User: What is the target?

Expert: It is a cyclic nucleotide-binding domain-containing protein from an Acidobacteriota bacterium, possibly just one domain of it.

Target sequence: MQHTITSERLEDRCFRDILLNLVPGLPPAAASSLSCAPELRNYGIGDLIIREGEPSEGIFLLISGIAQTSISKNGLQTKQVSLHQISAPAVLGLAGTMLAQPSTVTISALKAAETAFISRAQFLQVLAQFPQAGLAFSQLIATELAHTYSHLSQLRGSPRMGSASAPAR

User: Which site does this nanobody face? QVQLQESGGGLVQPGGSLRLSCAASGDISSYLNAGWYRQSPGKQRELVATIFRSGDTLHVYSVKGRFTISRENAKNAWYLQMNSLKPEDTGVYYCHARKFQFFQSWGQGTQVTVSS

Folding the sequences together gives this model.
Amino acid sequence: MQHTITSERLEDRCFRDILLNLVPGLPPAAASSLSCAPELRNYGIGDLIIREGEPSEGIFLLISGIAQTSISKNGLQTKQVSLHQISAPAVLGLAGTMLAQPSTVTISALKAAETAFISRAQFLQVLAQFPQAGLAFSQLIATELAHTYSHLSQLRGSPRMGSASAPAR
Amino acid sequence: QVQLQESGGGLVQPGGSLRLSCAASGDISSYLNAGWYRQSPGKQRELVATIFRSGDTLHVYSVKGRFTISRENAKNAWYLQMNSLKPEDTGVYYCHARKFQFFQSWGQGTQVTVSS
Repeated sequence: MQHTITSERLEDRCFRDILLNLVPGLPPAAASSLSCAPELRNYGIGDLIIREGEPSEGIFLLISGIAQTSISKNGLQTKQVSLHQISAPAVLGLAGTMLAQPSTVTISALKAAETAFISRAQFLQVLAQFPQAGLAFSQLIATELAHTYSHLSQLRGSPRMGSASAPAR
Repeated sequence: QVQLQESGGGLVQPGGSLRLSCAASGDISSYLNAGWYRQSPGKQRELVATIFRSGDTLHVYSVKGRFTISRENAKNAWYLQMNSLKPEDTGVYYCHARKFQFFQSWGQGTQVTVSS
């Protein structure tokens, strides 16, 4: 038996419309299916949303707050190298969830964060039902990869870009 | 990478209105979203409102119905119309633009003070 807990503030949010705007080309029916019954997860400052090396449980729709991505230094989880800040609204955990692979990064709440969690099982079911959704999410990942190459080129060429852009704030 | 410049902040009485403007140094029409954050005294920087490339908007609950974000791509600018201002709206307002997930720019901030 499931006890339903409902927050009226979170019920006022239109997760479907947020997804449609964050994922170009996502079919409205797929967005509706993904937003049907998301699990609400909130994080305080410093809380881990996603831990490097742990199984990818699903994707997170960051509704408010700022997330910080980082990787372990020399394999030590207690020593982190900060990479990027991700401001709401955003989708987190996409690549690992699509690939069914452990996360390659840690994502923590830099500011108090509200998220809607969509399990990997639900996510993959929607992609199976709506192939155009799979294309849309793949294009988002491809865009992120292309921009990562551009960012790495800037770090190699400019020390002030490295000190100015990441992980400020 | 575009540079962002805020204007329109100031001192206003409760119930008053202000219009913030953000001017970008380059084309923002392809950006995923552009918006406004604020940092109130003793609090963390938080999202206020953002406008997506589609024209759809997102406002946080505390400003919904009072603040309206708009975007003028031809001028590389976006605006925050703030009506029915309250003392709790006091803070530094930052414009923000994101071309893609990790590529974003911030303005230097403009002070908004709501007090008698």

Expert: It faces the target's strand from His84 to Ser87, the loop at Ala88 and Pro89, and helical residues including Asn21, Glu144 and His147. Numbering runs sequentially along each chain, without an antibody scheme. All structures, and all verdicts on whether binding rises, falls or holds, are computed rather than measured. Each round is compared with the baseline, the best design so far.

User: What happens with arginine in place of His96, in the binder's CDR3?

Expert: Predicted affinity is lower, so the starting design remains the baseline. His96 only grazes target Ser87, whereas arginine hydrogen-bonds to it, as does binder Arg98 now. These added bonds do not explain the decline.

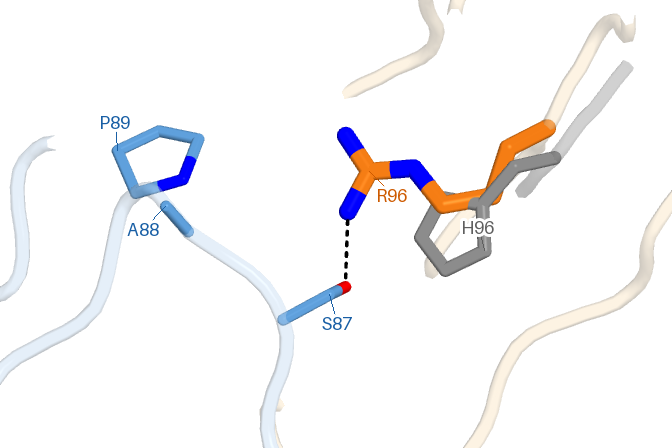
Arginine in place of His96, with the old side chain gray, the new one orange, and target Ser87, Ala88 and Pro89 blue. The close-ups each come from a single predicted structure, whose polar contacts are dashed; a bond that most other predictions lack is treated as absent in the text.

User: And glutamine in place of Leu32, in CDR1?

Expert: This is expected to enhance affinity, and Gln32 joins the baseline. Leucine brushes target Asn21, while glutamine brushes target Leu22. Elsewhere, binder Leu58 settles against target Ile18, and binder Tyr61 forms a backbone hydrogen bond with target Ser7. The benefit may therefore be indirect.

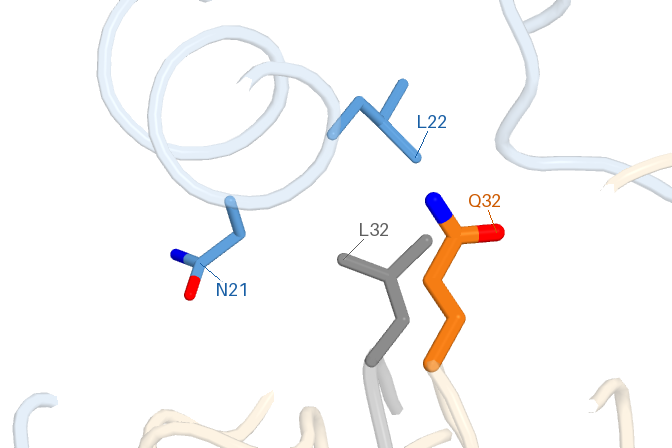
Glutamine in place of Leu32, beside target Asn21 and Leu22.

User: What about aspartate in place of Phe100, in CDR3?

Expert: Predicted affinity is lower, and the substitution is dropped. Phenylalanine lies against target Thr143 and His147. Aspartate hydrogen-bonds to His147 but leaves Thr143, and binder Phe102 loses contact with target Ile86. A small charged group probably cannot cover this helix as a ring does.

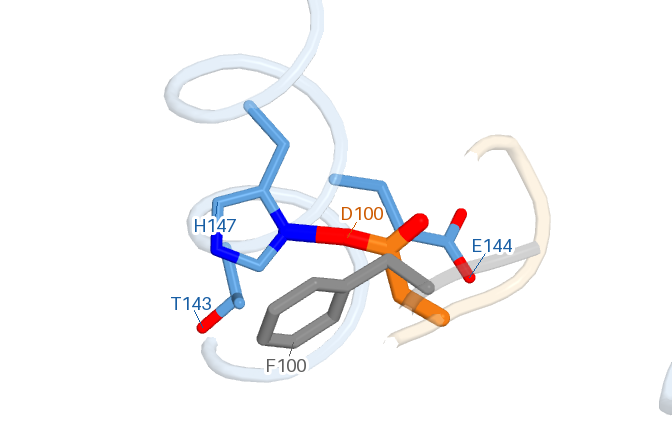
Aspartate in place of Phe100, with target Thr143, Glu144 and His147.

User: How does tyrosine in place of His59, in CDR2, fare together with leucine in place of Phe103, in CDR3?

Expert: The pair is expected to reduce affinity, so neither is kept. His59 makes backbone hydrogen bonds with target Ile5 and Ser7, while tyrosine only skims target Arg9 to Glu11. Phe103 rests on target Thr148 and His151, but leucine finds no lasting partner. The nanobody also shifts, bringing its Arg38 into a salt bridge with target Glu8 and its Glu46 close to that same negative charge. Neither substitution can be singled out.

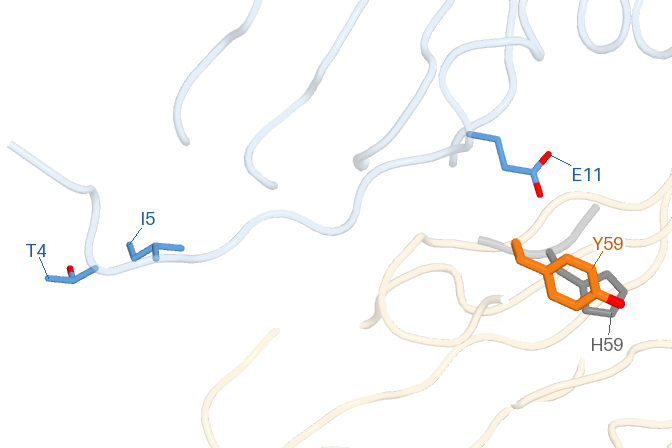
Tyrosine in place of His59, with target Thr4, Ile5 and Glu11.

User: What of glutamate in place of Lys99 plus threonine in place of Gln104, both in CDR3?

Expert: Predicted affinity is much higher, and both enter the baseline. Lys99 hardly reaches target His147, whereas glutamate lies against it and forms a hydrogen bond. Gln104 bonds only to target Ser87. Thr104 keeps that bond and adds others to the backbone of target Gln85 and Ser87, including a backbone-to-backbone link with Gln85. Threonine favors extended conformations, which may suit this strand, but the credit belongs to the pair.

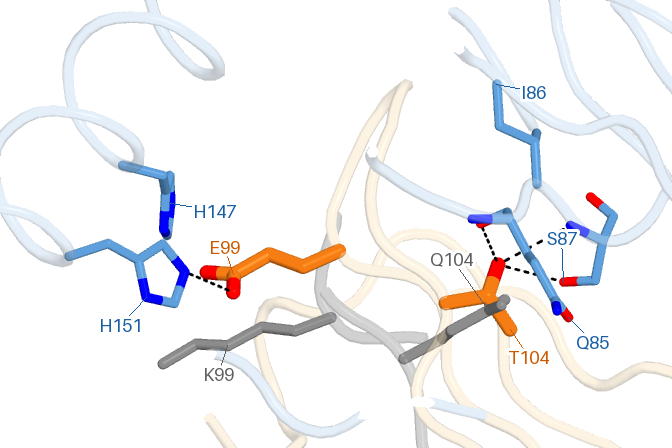
Threonine in place of Gln104 and glutamate in place of Lys99, with target Gln85, Ser87 and His147.

User: Does isoleucine in place of Ser30, in CDR1, change anything?

Expert: Predicted affinity is about the same, and the baseline stands. Neither residue makes steady contact with the target. Binder Glu99 loses its hydrogen bond to target His147 at no evident cost, which suggests that bond is dispensable.

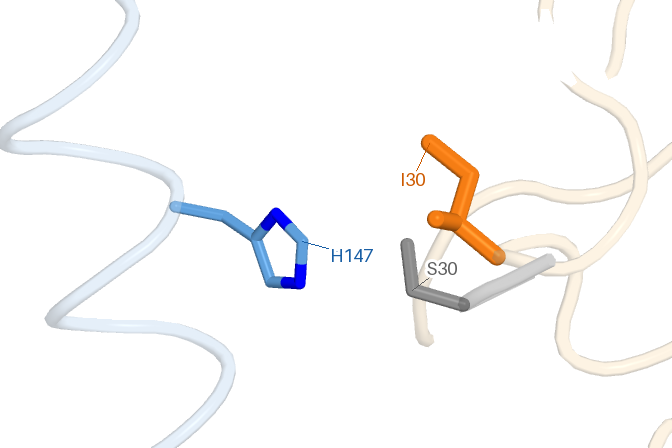
Isoleucine in place of Ser30, with target His147.

User: What follows from serine in place of Asp56, in CDR2, with glycine in place of Arg98, in CDR3?

Expert: Together they are expected to reduce affinity greatly, and both are discarded. Asp56 touches and hydrogen-bonds to target His3 and Asn21, while serine retains only the Asn21 bond. Arg98 lies along target Ile86 and Ala90 and bonds to the backbone of target Ser87 and Pro89. Glycine does none of this. The binder moves and picks up contacts with target Glu8 and Glu11, which apparently do not compensate.

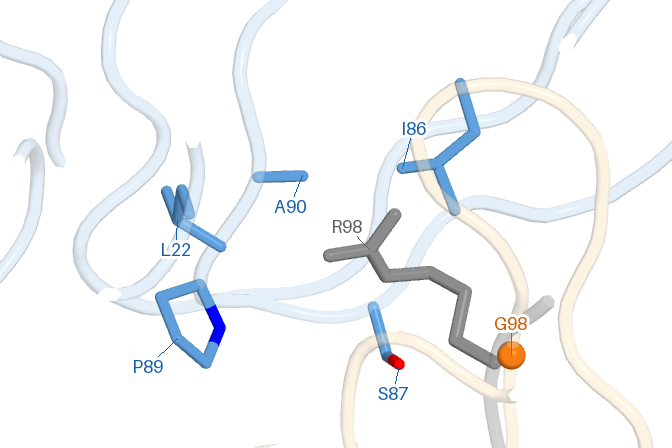
Glycine in place of Arg98, with target Ile86, Ser87, Pro89 and Ala90.

User: And isoleucine in place of Asp56?

Expert: Predicted affinity is much lower, so Asp56 stays. The complex can no longer be modelled reliably, leaving the new contacts unknown. Isoleucine's side chain cannot make aspartate's hydrogen bonds to target Asn21 and the His3 backbone, so this spot plausibly needs a polar group.

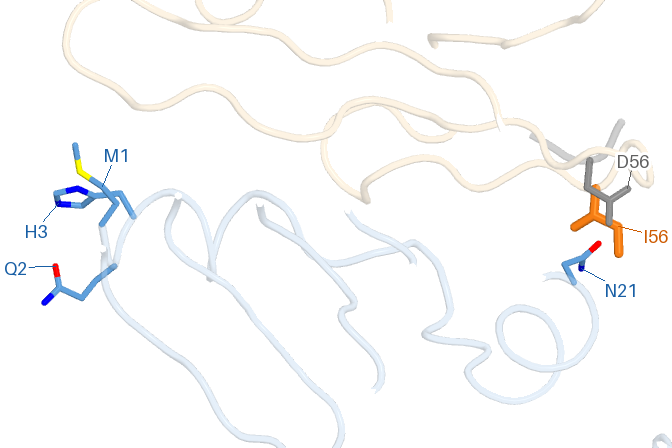
Isoleucine in place of Asp56, with target His3 and Asn21.

User: How about methionine in place of Leu58, in CDR2, alongside tyrosine in place of Phe100?

Expert: Predicted affinity is essentially unchanged, and neither is adopted. Leucine contacts target Ile5, Ser7 and Pro89, while methionine meets target Ile18 instead. Of Phe100's target partners, Thr143, Glu144 and His147, tyrosine keeps only His147. Both substitutions preserve the side chain's general character, which may be why the pair is tolerated.

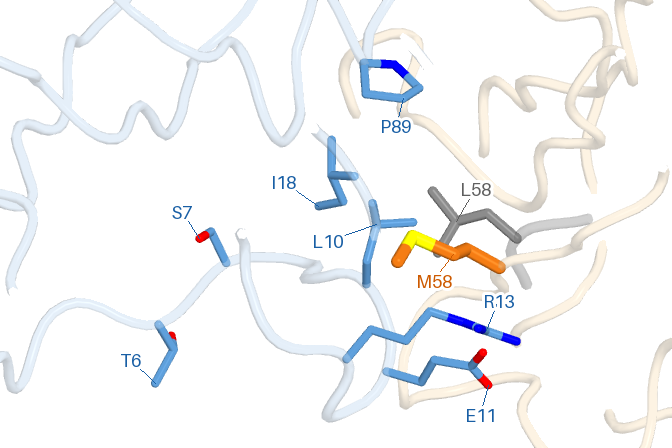
Methionine in place of Leu58, with target Ser7, Ile18 and Pro89.

User: What does glycine in place of Arg98 do alone?

Expert: It is expected to reduce affinity sharply, so the baseline keeps arginine. The bonds to the backbone of target Ser87 and Pro89 vanish, along with the contacts with target Ile86 and Ala90, and the binder again shifts. This substitution suffices for a large predicted loss, so the effect of the earlier Ser56 remains unresolved.

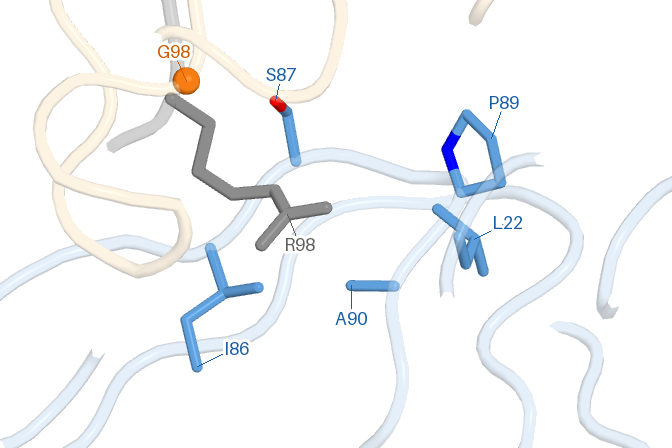
Glycine in place of Arg98, near target Leu22, Ile86, Ser87, Pro89 and Ala90.

User: And tryptophan in place of Phe103?

Expert: This is expected to preserve affinity, and Phe103 remains. Both rings rest on target His84. The larger one also reaches target His151, while binder Glu99 loses its bond to target His147. There seems to be room here, but no reward for filling it.

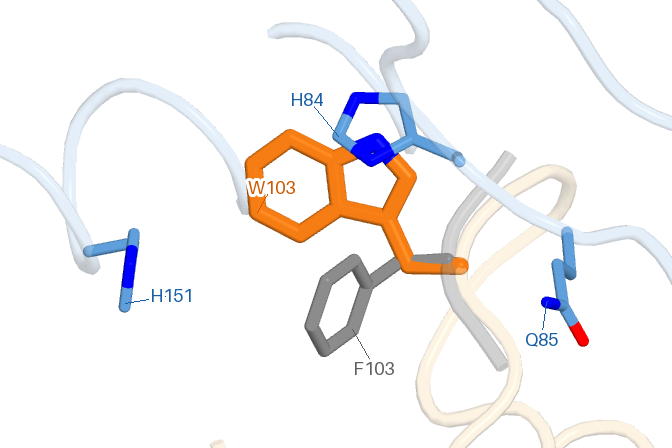
Tryptophan in place of Phe103, with target His84, Gln85 and His151.

User: What about tyrosine in place of Phe100 by itself?

Expert: Predicted affinity holds steady, as does the baseline. Tyrosine still covers target Thr143 and His147, though it gives up target Glu144. Set beside the aspartate round, this suggests that the ring matters and the hydroxyl adds little.

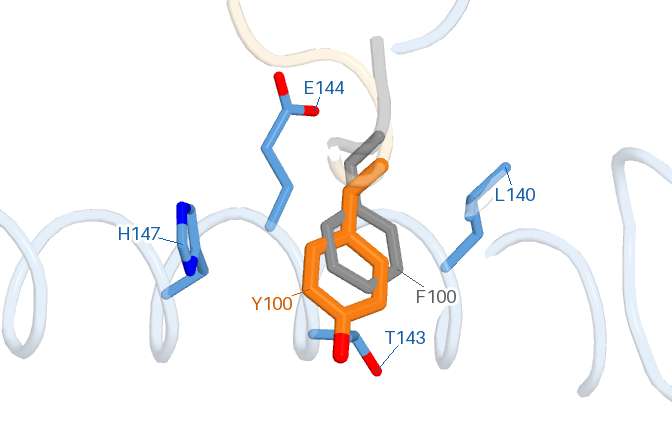
Tyrosine in place of Phe100, with target Thr143, Glu144 and His147.

User: What is the result with valine in place of Asn33, in CDR1?

Expert: Predicted affinity is higher, and Val33 is carried forward. Asparagine hydrogen-bonds to the backbone of target Pro89, whereas valine lightly touches target Leu22, Ala88 and Pro89. Those neighbors are nonpolar, so a small hydrophobic residue may fit better than an amide that must shed its water, although such faint contacts leave the reason uncertain.

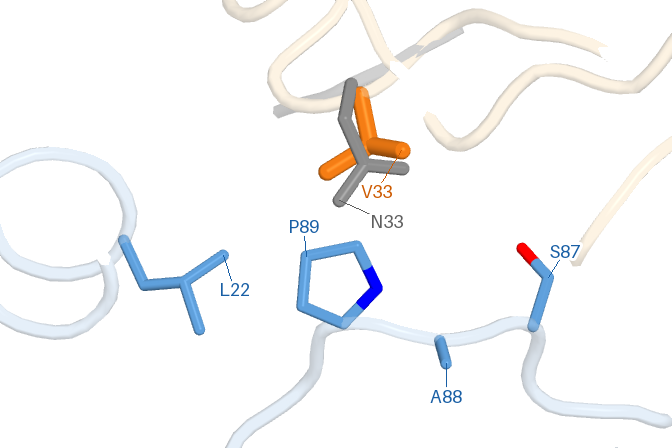
Valine in place of Asn33, with target Leu22, Ala88 and Pro89.

User: And histidine in place of Glu99?

Expert: Affinity is predicted to stay about level, so Glu99 is retained. Glutamate only grazes target His147 in this baseline. Histidine sits more fully against it, but binder Gln32 loses its contact and backbone hydrogen bond with target Leu22. A negative charge at position 99 appears unnecessary.

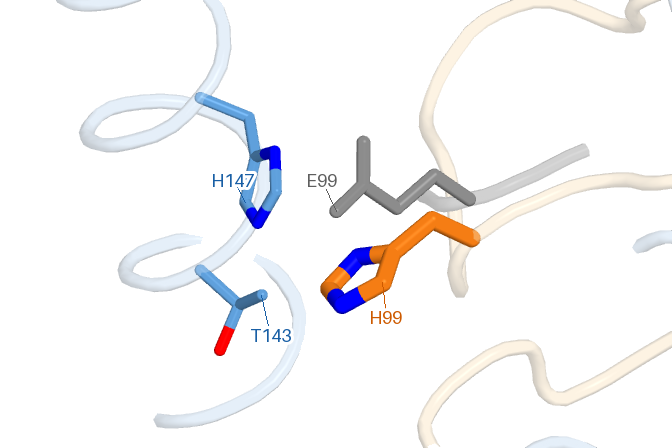
Histidine in place of Glu99, with target Thr143 and His147.

User: How does serine in place of Gly55, in CDR2, fare?

Expert: It leaves predicted affinity much as it was and is not adopted. Neither residue engages the target consistently, and the turn apparently accepts a small side chain.

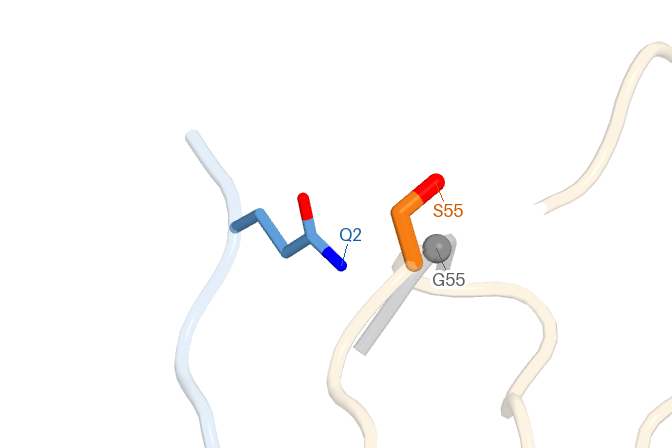
Serine in place of Gly55, with target Gln2.

User: What happens with glycine in place of Phe52, also in CDR2?

Expert: Predicted affinity is far lower, and Phe52 stays. Its ring spans target Asn21, Leu22 and Pro89, while the glycine variant has no dependable modelled placement. Removing the ring probably leaves a gap between the target's helix and loop.

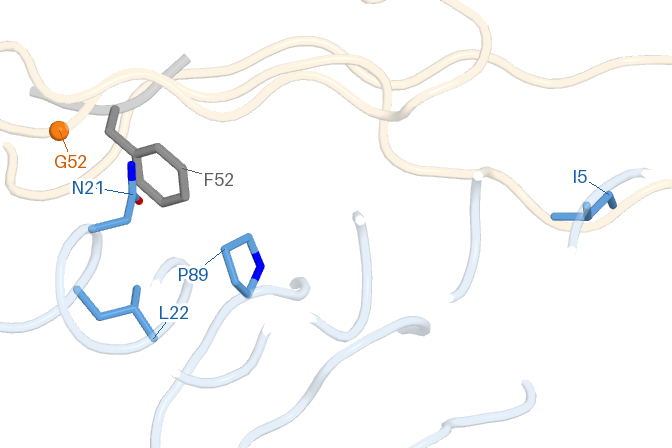
Glycine in place of Phe52, with target Asn21, Leu22 and Pro89.

User: And phenylalanine in place of Arg98?

Expert: This is expected to reduce affinity greatly, leaving the baseline intact. Arginine hydrogen-bonds to the backbone of target Ser87 and Pro89, but phenylalanine merely brushes those residues. Binder Gln101 gains contacts nearby, while binder Leu58, His96 and Phe103 lose some. Since glycine and phenylalanine both fare poorly, bulk seems insufficient: the site probably needs arginine's long reach and hydrogen-bond donors.

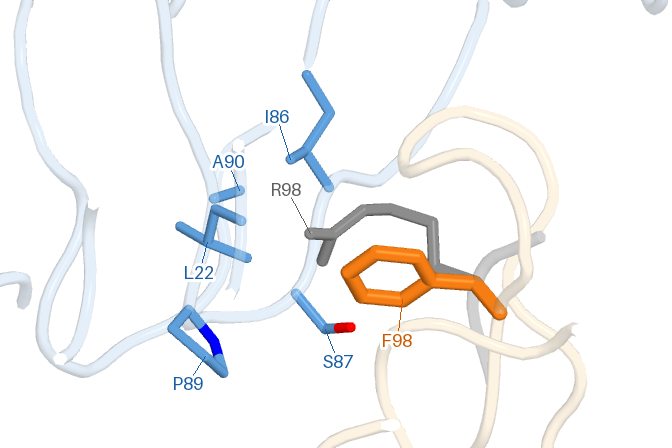
Phenylalanine in place of Arg98, with target Ser87, Pro89 and Ala90.

User: Which design is best overall?

Expert: It is the one carrying Gln32, Val33, Glu99 and Thr104. Its predicted affinity is much higher than the starting design's, and its interface is modelled with confidence.

Final sequence: QVQLQESGGGLVQPGGSLRLSCAASGDISSYQVAGWYRQSPGKQRELVATIFRSGDTLHVYSVKGRFTISRENAKNAWYLQMNSLKPEDTGVYYCHAREFQFFTSWGQGTQVTVSS

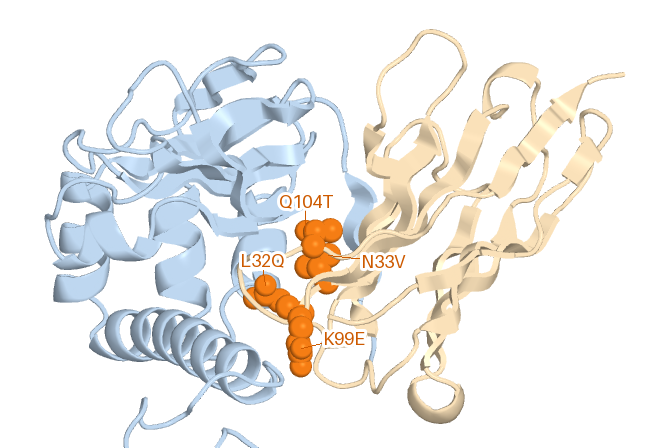
The whole final complex, with the target pale blue, the binder pale orange and side chains that differ from the start as orange spheres.

User: So what does this target want from a binder?

Expert: The predictions favor hydrogen bonds to the target's exposed backbone from Gln85 to Pro89. Binder Arg98 is central, joined by Thr104, whose gain is shared with Glu99, and by framework Tyr37, which is never varied.

They also favor rings at binder positions 52 and 100: phenylalanine across target Asn21, Leu22 and Pro89, and phenylalanine or tyrosine against target Thr143 and His147. Binder position 56 appears to need a polar partner for target Asn21, such as aspartate. In CDR1, glutamine at 32 and a small nonpolar residue at 33 are preferred, while binder positions 30 and 55 accept the substitutions tried.

On the binder, the predictions argue against glycine at 52, isoleucine at 56, arginine at 96, aspartate at 100 and, on repeated evidence, giving up Arg98. They also caution against judging by hydrogen bonds alone, since Arg96 and Asp100 each add one and lower predicted affinity, while Val33 removes one and raises it.